The starting design is a 66-residue minibinder made of helices joined by loops, and the modelling gives it no settled position on its target, a Tse2 ADP-ribosyltransferase toxin domain-containing protein from Gammaproteobacteria.

Target sequence: MHTPIEFYVKLPADLFRGGTPTKHKFDYLRTMPPRKEDQTYDVKINPASGMIDHTTGGLSMFNAPNYGFGQDWWVIPAGTKLPPEFTLSKDLTDGKFRGHYTIRALVDMHESTWKKKLSEWADKHAVHINQFKKVVNNV

Starting binder sequence: QPDLRAVLDEILAFAKANNIVLDPNDDDEVEDVYRGMLAYGLQRGDPSAEKKLDEFPPEKAAALRQ

A model of the two together, with the target as the first chain:
């Protein structure tokens, strides 16, 4: 879990998240305990409420792609507003890596609610990196 | 539609308490933080949050109650 420095209700920069050639992965949320060290969770379920514990994590984004991890990056442009139940943290880094940001909820919610809200948001705003470069270059 | 200027001090206090970066002259940002603040209050049972939601269009209020 990354340490947040400050929070935003709209993106302070163009931010990138890995996906597939045809689909963003803002609906992909790992809520199960890890089975291996390389299989981490994004958020934990609060056993008392059965809801996502919003304090335990969120979905990672970066200020640049990393092509060592794949070619299909999806971009949310700077200035894009998050749904009102979510914020974006700028996270503390050691300065050797891409800037790290986390989409975090302000409130607990069911996993289905989280996925629906972020998927609908990303369906409107996320653009494959090849399309993003084409739009910017045609200004 | 709610009067964001009438509640601006409360919205700014919430943003400060949660280290949320907010331009107080950007009405869209202020509304977004206010709606987030109300969602936060609803979950914690704050009765003033319910009353304030009644000033929103029904579809926006319903989305926050999910």
């Amino acid at each position: 879990m990354h340490t947040p420095i400050e929070f935003y209700v709209k993106l302070p920069a163009d931010l990138f998240r890995g996906g597939t050639p045809t689909k963003h992965k803002f609906d992909y949320l790992r809520t199960m305990p890890p089975r291996k060290e390389d299989q981490t969770y994004d958020v934990k379920i609060n056993p008392a409420s059965g809801m996502i514990d919003h304090t335990t994590g969120g979905l990672s984004m970066f200020n640049a792609p990393n092509y060592g991890f794949g070619q299909d990056w999806w971009v949310i442009p700077a200035g894009t507003k998050l749904p009102p139940e979510f914020t974006l943290s700028k996270d503390l880094t050691d300065g050797k890596f891409r800037g790290h940001y986390t989409i975090r909820a302000l409130v607990d919610m069911h996993e289905s609610t989280w996925k629906k809200k972020l998927s609908e948001w990303a369906d409107k705003h996320a653009v494959h990196i090849n399309q993003f470069k084409k739009v910017v270059n045609n200004v | 539609q709610p009067d964001l200027r009438a509640v601006l001090d409360e919205i700014l206090a919430f943003a400060k308490a949660n280290n949320i970066v907010l331009d107080p002259n950007d009405d869209d940002e202020v509304e977004d933080v206010y709606r987030g603040m109300l969602a936060y209050g609803l979950q914690r049972g704050d009765p003033s949050a319910e009353k304030k939601l009644d000033e929103f269009p029904p579809e926006k209020a319903a989305a926050l109650r999910q």

Every structure and every effect on binding here is computed, a judgement of a predicted interface and not a measurement. Each step makes one edit to the binder and compares it with the reference, the best design so far, which at first is the starting design.

We begin with V21P, in a binder loop, where the valine has no contacts we can assign. Introduced into the reference, V21P produces a predicted loss in binding. The variant also lacks a settled position, so contacts cannot explain the result. Proline removes a backbone NH and restricts the chain, and either could matter in this loop.

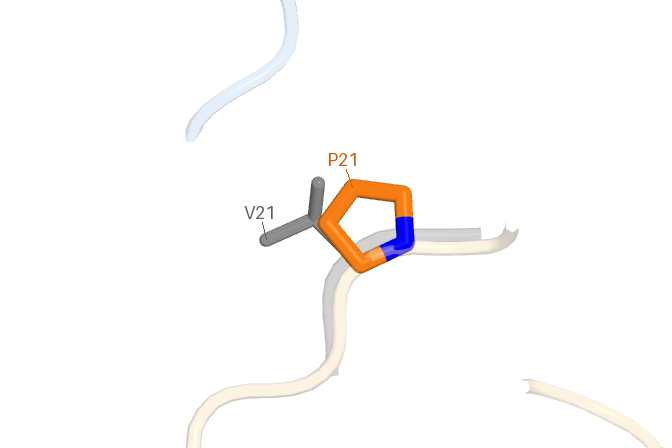
V21P, with the old binder laid onto the new pose and no target residue near enough to draw; close-ups show the old side chain in gray, the new one in orange and target residues in blue. The close-ups each come from a single predicted structure, whose polar contacts are dashed; the description keeps to bonds found in a majority of the models.

D28P replaces an aspartate in binder helix 2, again without known partners. The predicted affinity is compromised, and D28 stays. The binder still cannot be placed reliably, but proline's tendency to disturb helices is a plausible cause.

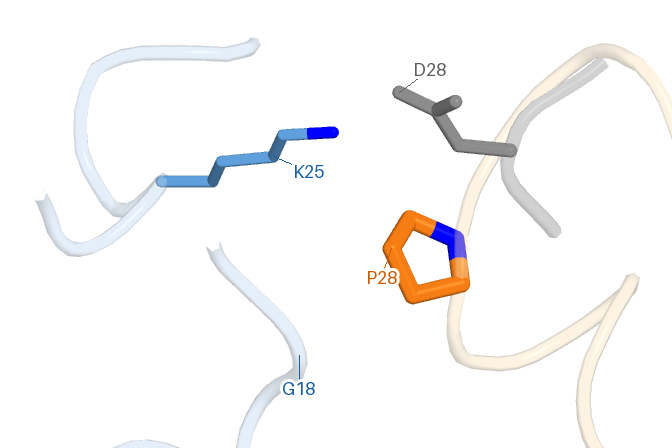
D28P with target G18 and K25, the old binder laid onto the new pose.

L64K exchanges a leucine in binder helix 4, its contacts likewise undefined, for a charged residue. The calculation flags an affinity loss, so the leucine is kept. No dependable pose emerges, and we can only suppose that its hydrophobic surface serves the fold or the interface.

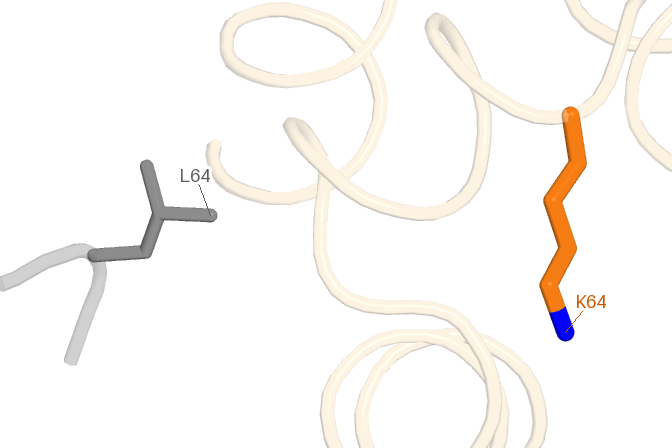
L64K, with the old binder laid onto the new pose and no target residue within drawing range.

Y40R alters a tyrosine in helix 2 that has no established contacts. When this variant is assessed, its predicted binding is on par with that of the reference. The arginine hydrogen-bonds to the backbone of target L106 and lies against V107, yet the edit is not adopted. A plausible new contact does not by itself make a better design.

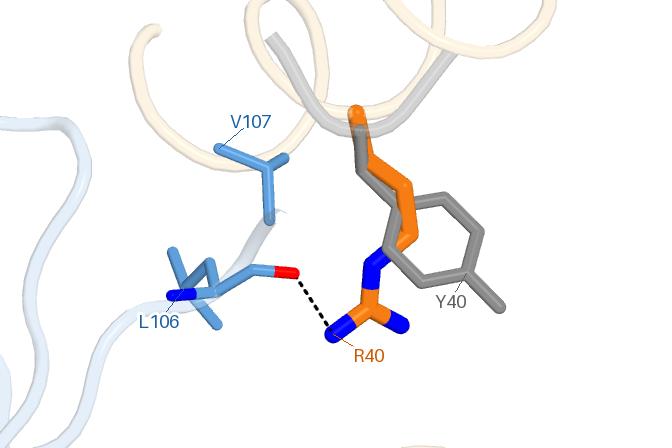
Y40R beside target L106 and V107.

V21F returns to the loop valine, still without assigned partners, and installs an aromatic ring. This variant is predicted to associate with the target less readily than the reference. Its placement is too uncertain to show why. Since both proline and phenylalanine fall short, valine's modest size and preference for an extended backbone may suit the position.

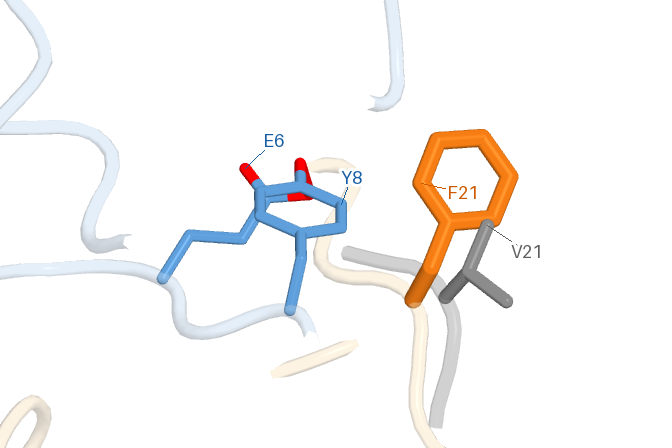
V21F with target E6 and Y8, the old binder laid onto the new pose.

D32N turns a helix 2 aspartate with undefined contacts into its amide. With this edit, the computed verdict for binding is improvement, and the variant becomes the reference. The binder now has a definite pose, in which N32 hydrogen-bonds to the backbone of target L82. Asparagine keeps the shape of aspartate while losing the charge and gaining a hydrogen-bond donor, which probably makes it easier to bring close to the target backbone.

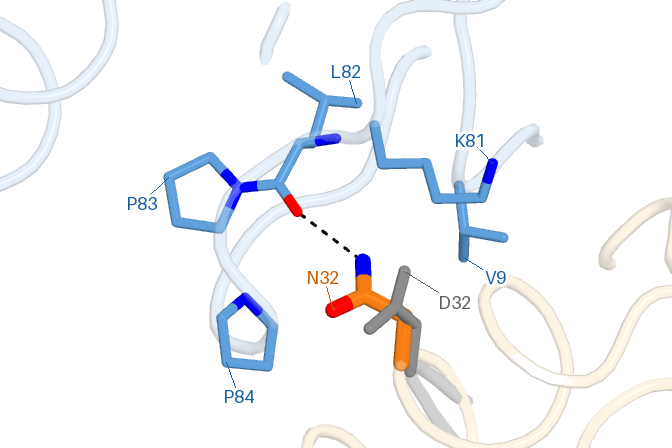
D32N among target V9, K81, L82, P83 and P84.

N32T replaces that asparagine, the partner of target L82, with threonine. In the reference, it produces a predicted loss in binding, and N32 is retained. The pose becomes uncertain again, so being neutral and polar is apparently not enough. Threonine branches right next to the backbone, which may fit poorly in the helix or against the target.

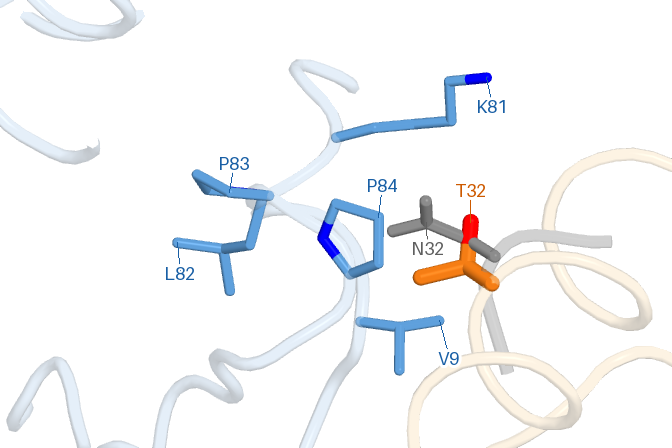
N32T among target V9, K81, L82, P83 and P84.

E29W changes a helix 2 glutamate that rests against target V9 and K10. Predicted affinity is severely compromised, and the edit is dropped. The binder loses its defined position. The large indole may not fit here, and it also removes a negative charge from beside the target lysine.

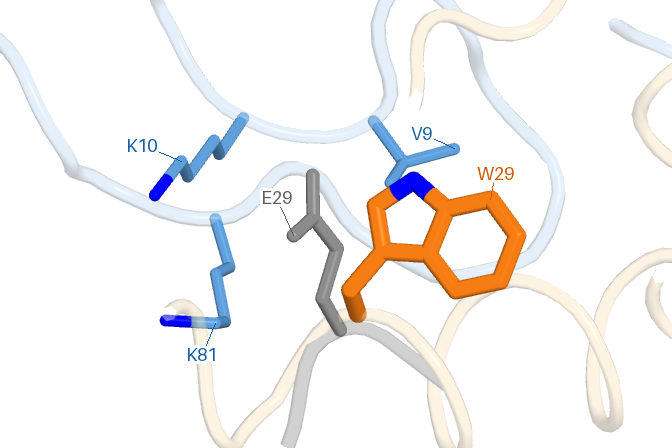
E29W with target V9, K10 and K81, the variant laid onto the earlier design's pose.

G36P alters a helix 2 glycine that only grazes target P84 and L106. The prediction flags a large affinity loss, so G36 stays. No reliable pose remains. A proline inside a helix breaks a backbone hydrogen bond and often makes a kink, which could displace the neighbouring residues that meet the target.

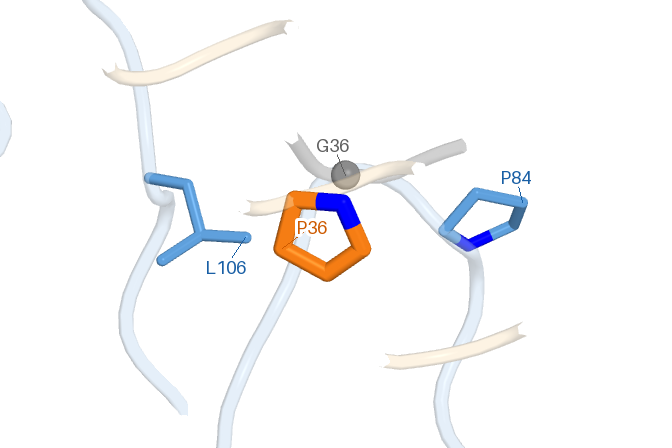
G36P beside target P84 and L106.

Y40E revisits the tyrosine, which in the current reference lightly brushes target L106 and V107. The variant's modelled binding is weaker than that of the reference, and Y40 is kept. The binder's placement is no longer clear. Because arginine is tolerated here in the starting design, negative charge is a likelier cause than loss of the ring, although the two edits have different backgrounds.

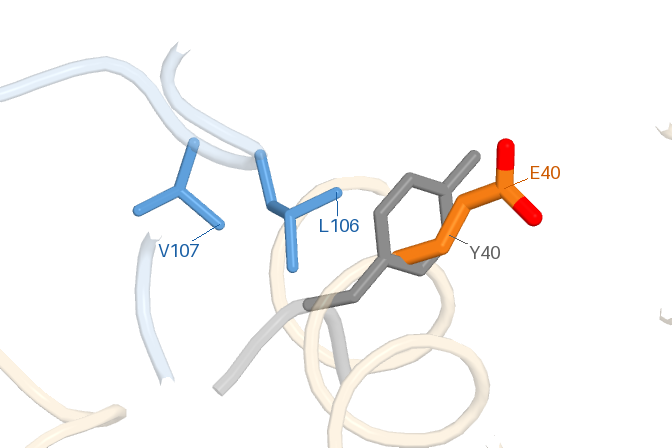
Y40E beside target L106 and V107.

A63E changes a helix 4 alanine whose backbone hydrogen-bonds to target K117. The variant is expected to associate about as readily as the reference, which is therefore unchanged. The glutamate makes only glancing contact with target E85 and K117, and the hydrogen bond is no longer seen. Attraction to the lysine may be offset by repulsion from the target glutamate.

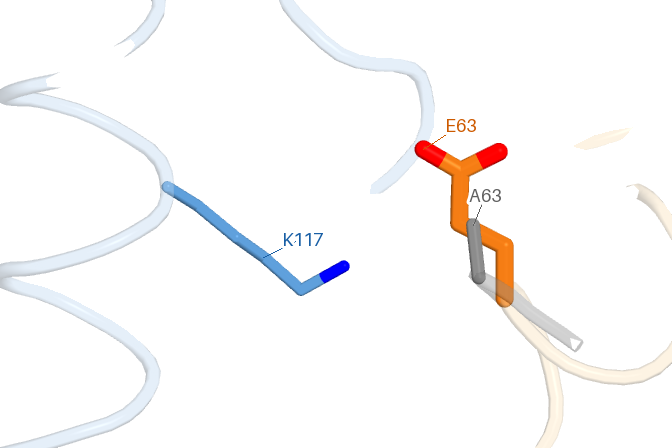
A63E beside target K117.

R35L replaces a helix 2 arginine that leans on target P84. Once it is introduced, the predicted verdict is a large improvement, and the reference now carries D32N/R35L. Leucine lies against the same proline, so the likely difference is the quality of the contact. A compact hydrocarbon side chain can cover the nonpolar ring without partly burying a charge or immobilising a long, flexible chain.

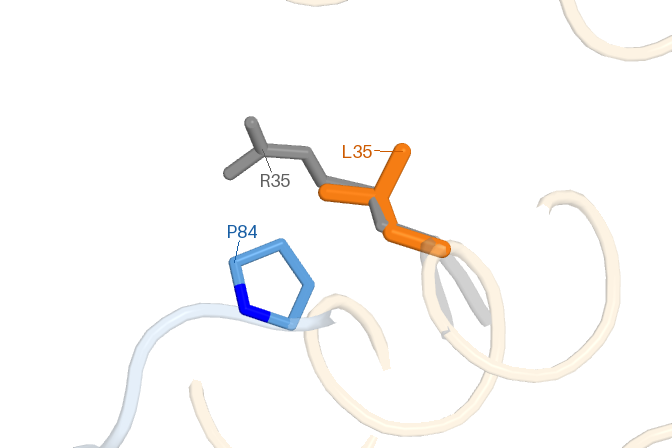
R35L beside target P84.

L4F enlarges a leucine in binder helix 1 that has no persistent contact with the target. It produces no net change in predicted binding and is not carried forward. Phenylalanine finds no lasting partner either, as expected of a position outside the interface.

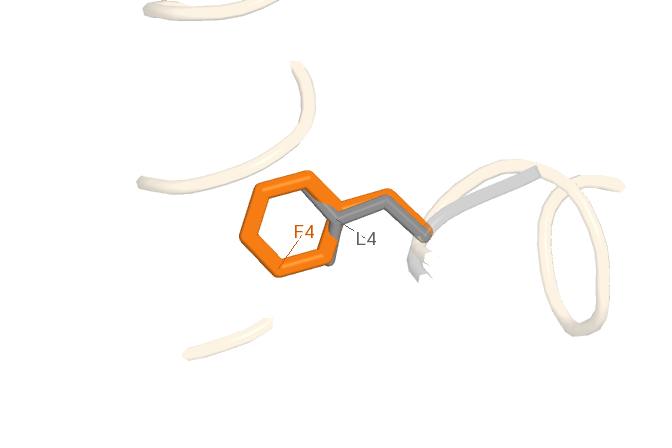
L4F, with no target residue close enough to be shown.

L35F puts an aromatic ring in place of the leucine on target P84. The computed affinity is badly compromised, and L35 remains. Phenylalanine still meets P84, so the contacts alone do not explain the drop. With leucine ahead of both arginine and phenylalanine, the site appears to select for size and shape as well as hydrophobicity.

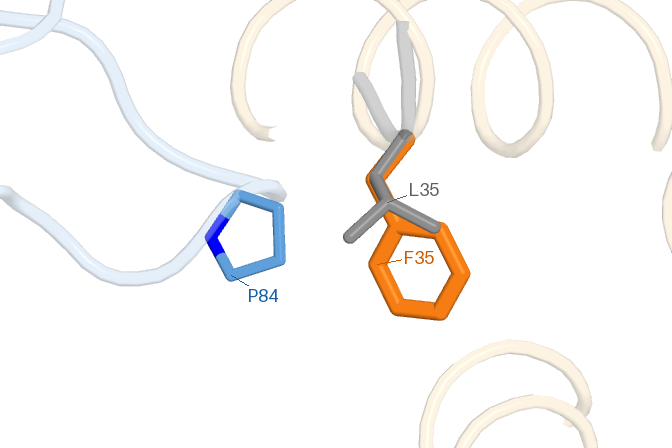
L35F beside target P84.

E29L removes the glutamate that, in this reference, lies against target V9 and K10 and forms a salt bridge with K10. The edit is flagged for a large predicted loss of affinity and is set aside. The variant has no well-defined pose. Leucine is much closer to glutamate in size than tryptophan is, so the two results together point to the lost carboxylate more than to bulk.

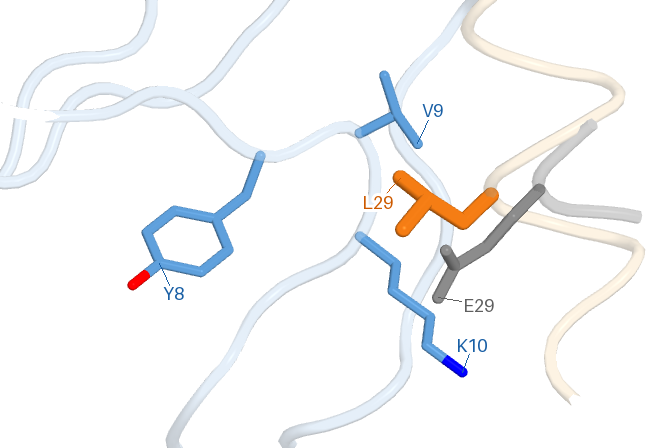
E29L with target Y8, V9 and K10, the variant laid onto the earlier design's pose.

I20L swaps a loop isoleucine, in faint contact with target F7 and V9, for its isomer. Here the predicted binding is weaker than that of the reference, so I20 stays. Leucine actually makes fuller contact, with target F7, Y8 and V9. Elsewhere, however, binder N19 comes away from target E6, and binder D26 loses its salt bridge with target K10. The loop probably shifts to accommodate leucine, at a cost greater than the local gain.

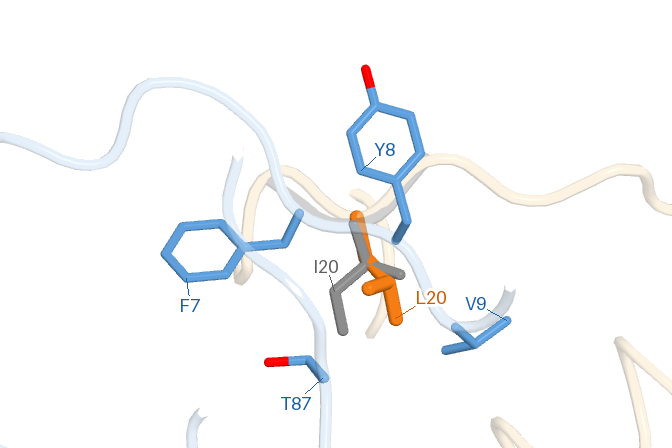
I20L among target F7, Y8, V9 and T87.

Q43I changes a helix 2 glutamine that sits against target V107 and D108 and hydrogen-bonds to the D108 backbone. This variant is predicted to associate far less readily than the reference, and Q43 is kept. The binder can no longer be placed with confidence. Isoleucine has neither glutamine's reach nor its amide, so the edit probably removes a polar anchor.

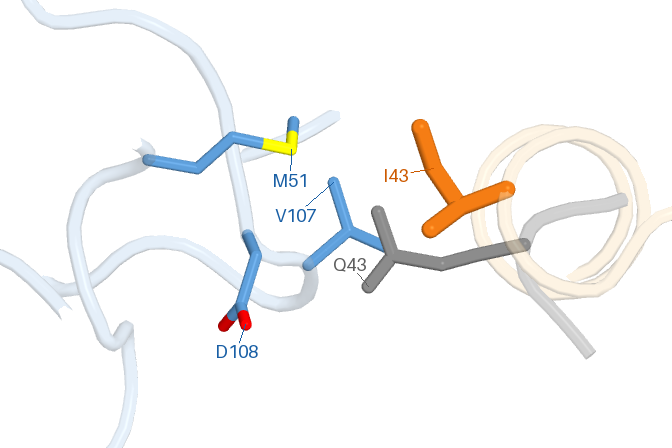
Q43I among target M51, V107 and D108.

N32S shortens the asparagine, which now both hydrogen-bonds to the backbone of target L82 and touches P84. With serine introduced, the computed verdict is improvement, and this variant becomes the reference. S32 nestles against target V9 and K81 without the L82 hydrogen bond, while binder I20 settles onto target F7. A small, neutral, unbranched side chain may let the surfaces seat more closely, which would also fit the poorer showing of aspartate and threonine.

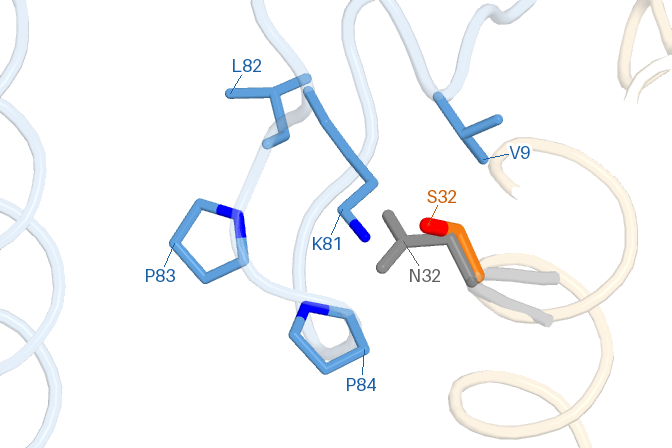
N32S among target V9, K81, L82, P83 and P84.

Q66D alters the binder's C-terminal glutamine, which skims target T113, K116 and K117. Introduced into the reference, it produces a predicted loss in binding and is not kept. Aspartate retains only marginal contact with T113 and K117, and binder I20 loses its packing against target F7. No salt bridge forms despite the nearby lysines. A small shift of the whole binder could link these changes, though the contacts do not establish the cause.

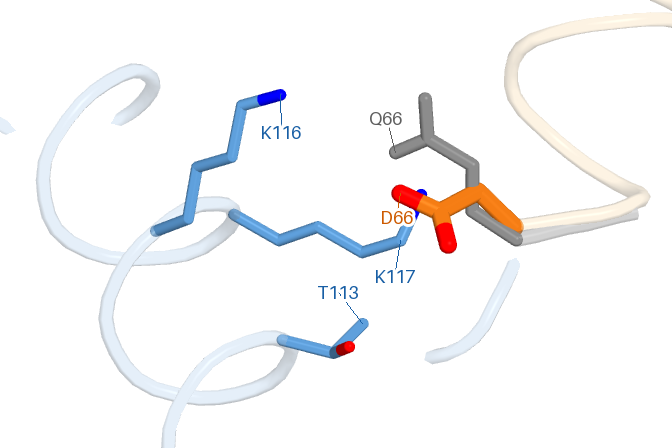
Q66D beside target T113, K116 and K117.

The best design of the series is D32S/R35L relative to the start. It ranks far above the starting design in predicted binding, and its interface is modelled with confidence.

Final binder sequence: QPDLRAVLDEILAFAKANNIVLDPNDDDEVESVYLGMLAYGLQRGDPSAEKKLDEFPPEKAAALRQ

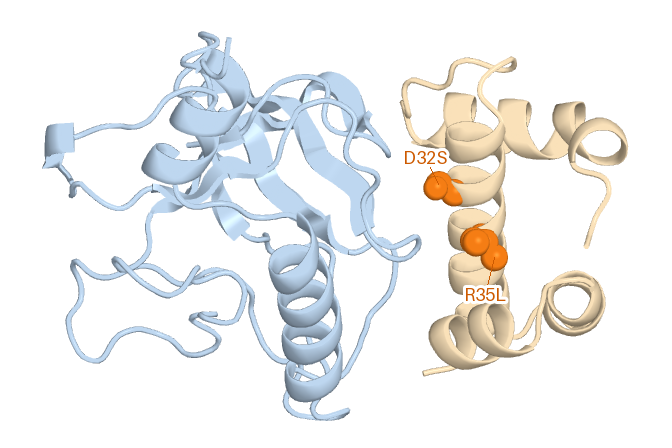
The whole final complex, with the target in pale blue, the binder in pale orange and the side chains that differ from the start, S32 and L35, as orange spheres.

What the predictions favor against this target is a binder that pairs a loop with the target's N-terminal strand and lays a helix across the adjoining loops. In the binder loop, N19 and V21 make backbone-to-backbone hydrogen bonds with target F7, N19 also bonds to the backbone of target I5, and I20 and V21 cover target E6, F7 and Y8. The branched pair I20 and V21 is preferred over the replacements tried. Acidic side chains suit the surroundings of target K10, where binder D26 forms a salt bridge and E29 lies alongside, next to the contact between binder V33 and target V9.

Along helix 2, the predictions favor a small neutral serine at 32, leucine at 35 over target P84, and glutamine at 43 to reach the backbone of target D108. Helix 4 adds the hydrophobic L64 against target P84 and E85, and a hydrogen bond from the A63 backbone to target K117. Binder positions 4, 40 and 63 each tolerate a substitution without predicted benefit.

The models disfavor proline at binder positions 21, 28 and 36, aromatic bulk at 21 and 35, and hydrophobic replacements for E29 or Q43. They also disfavor aspartate or threonine at 32, positive charge at 35 and 64, and acidic side chains at 40 and 66. Each edit is best judged across the whole interface, because closer packing at one position can cost contacts at another.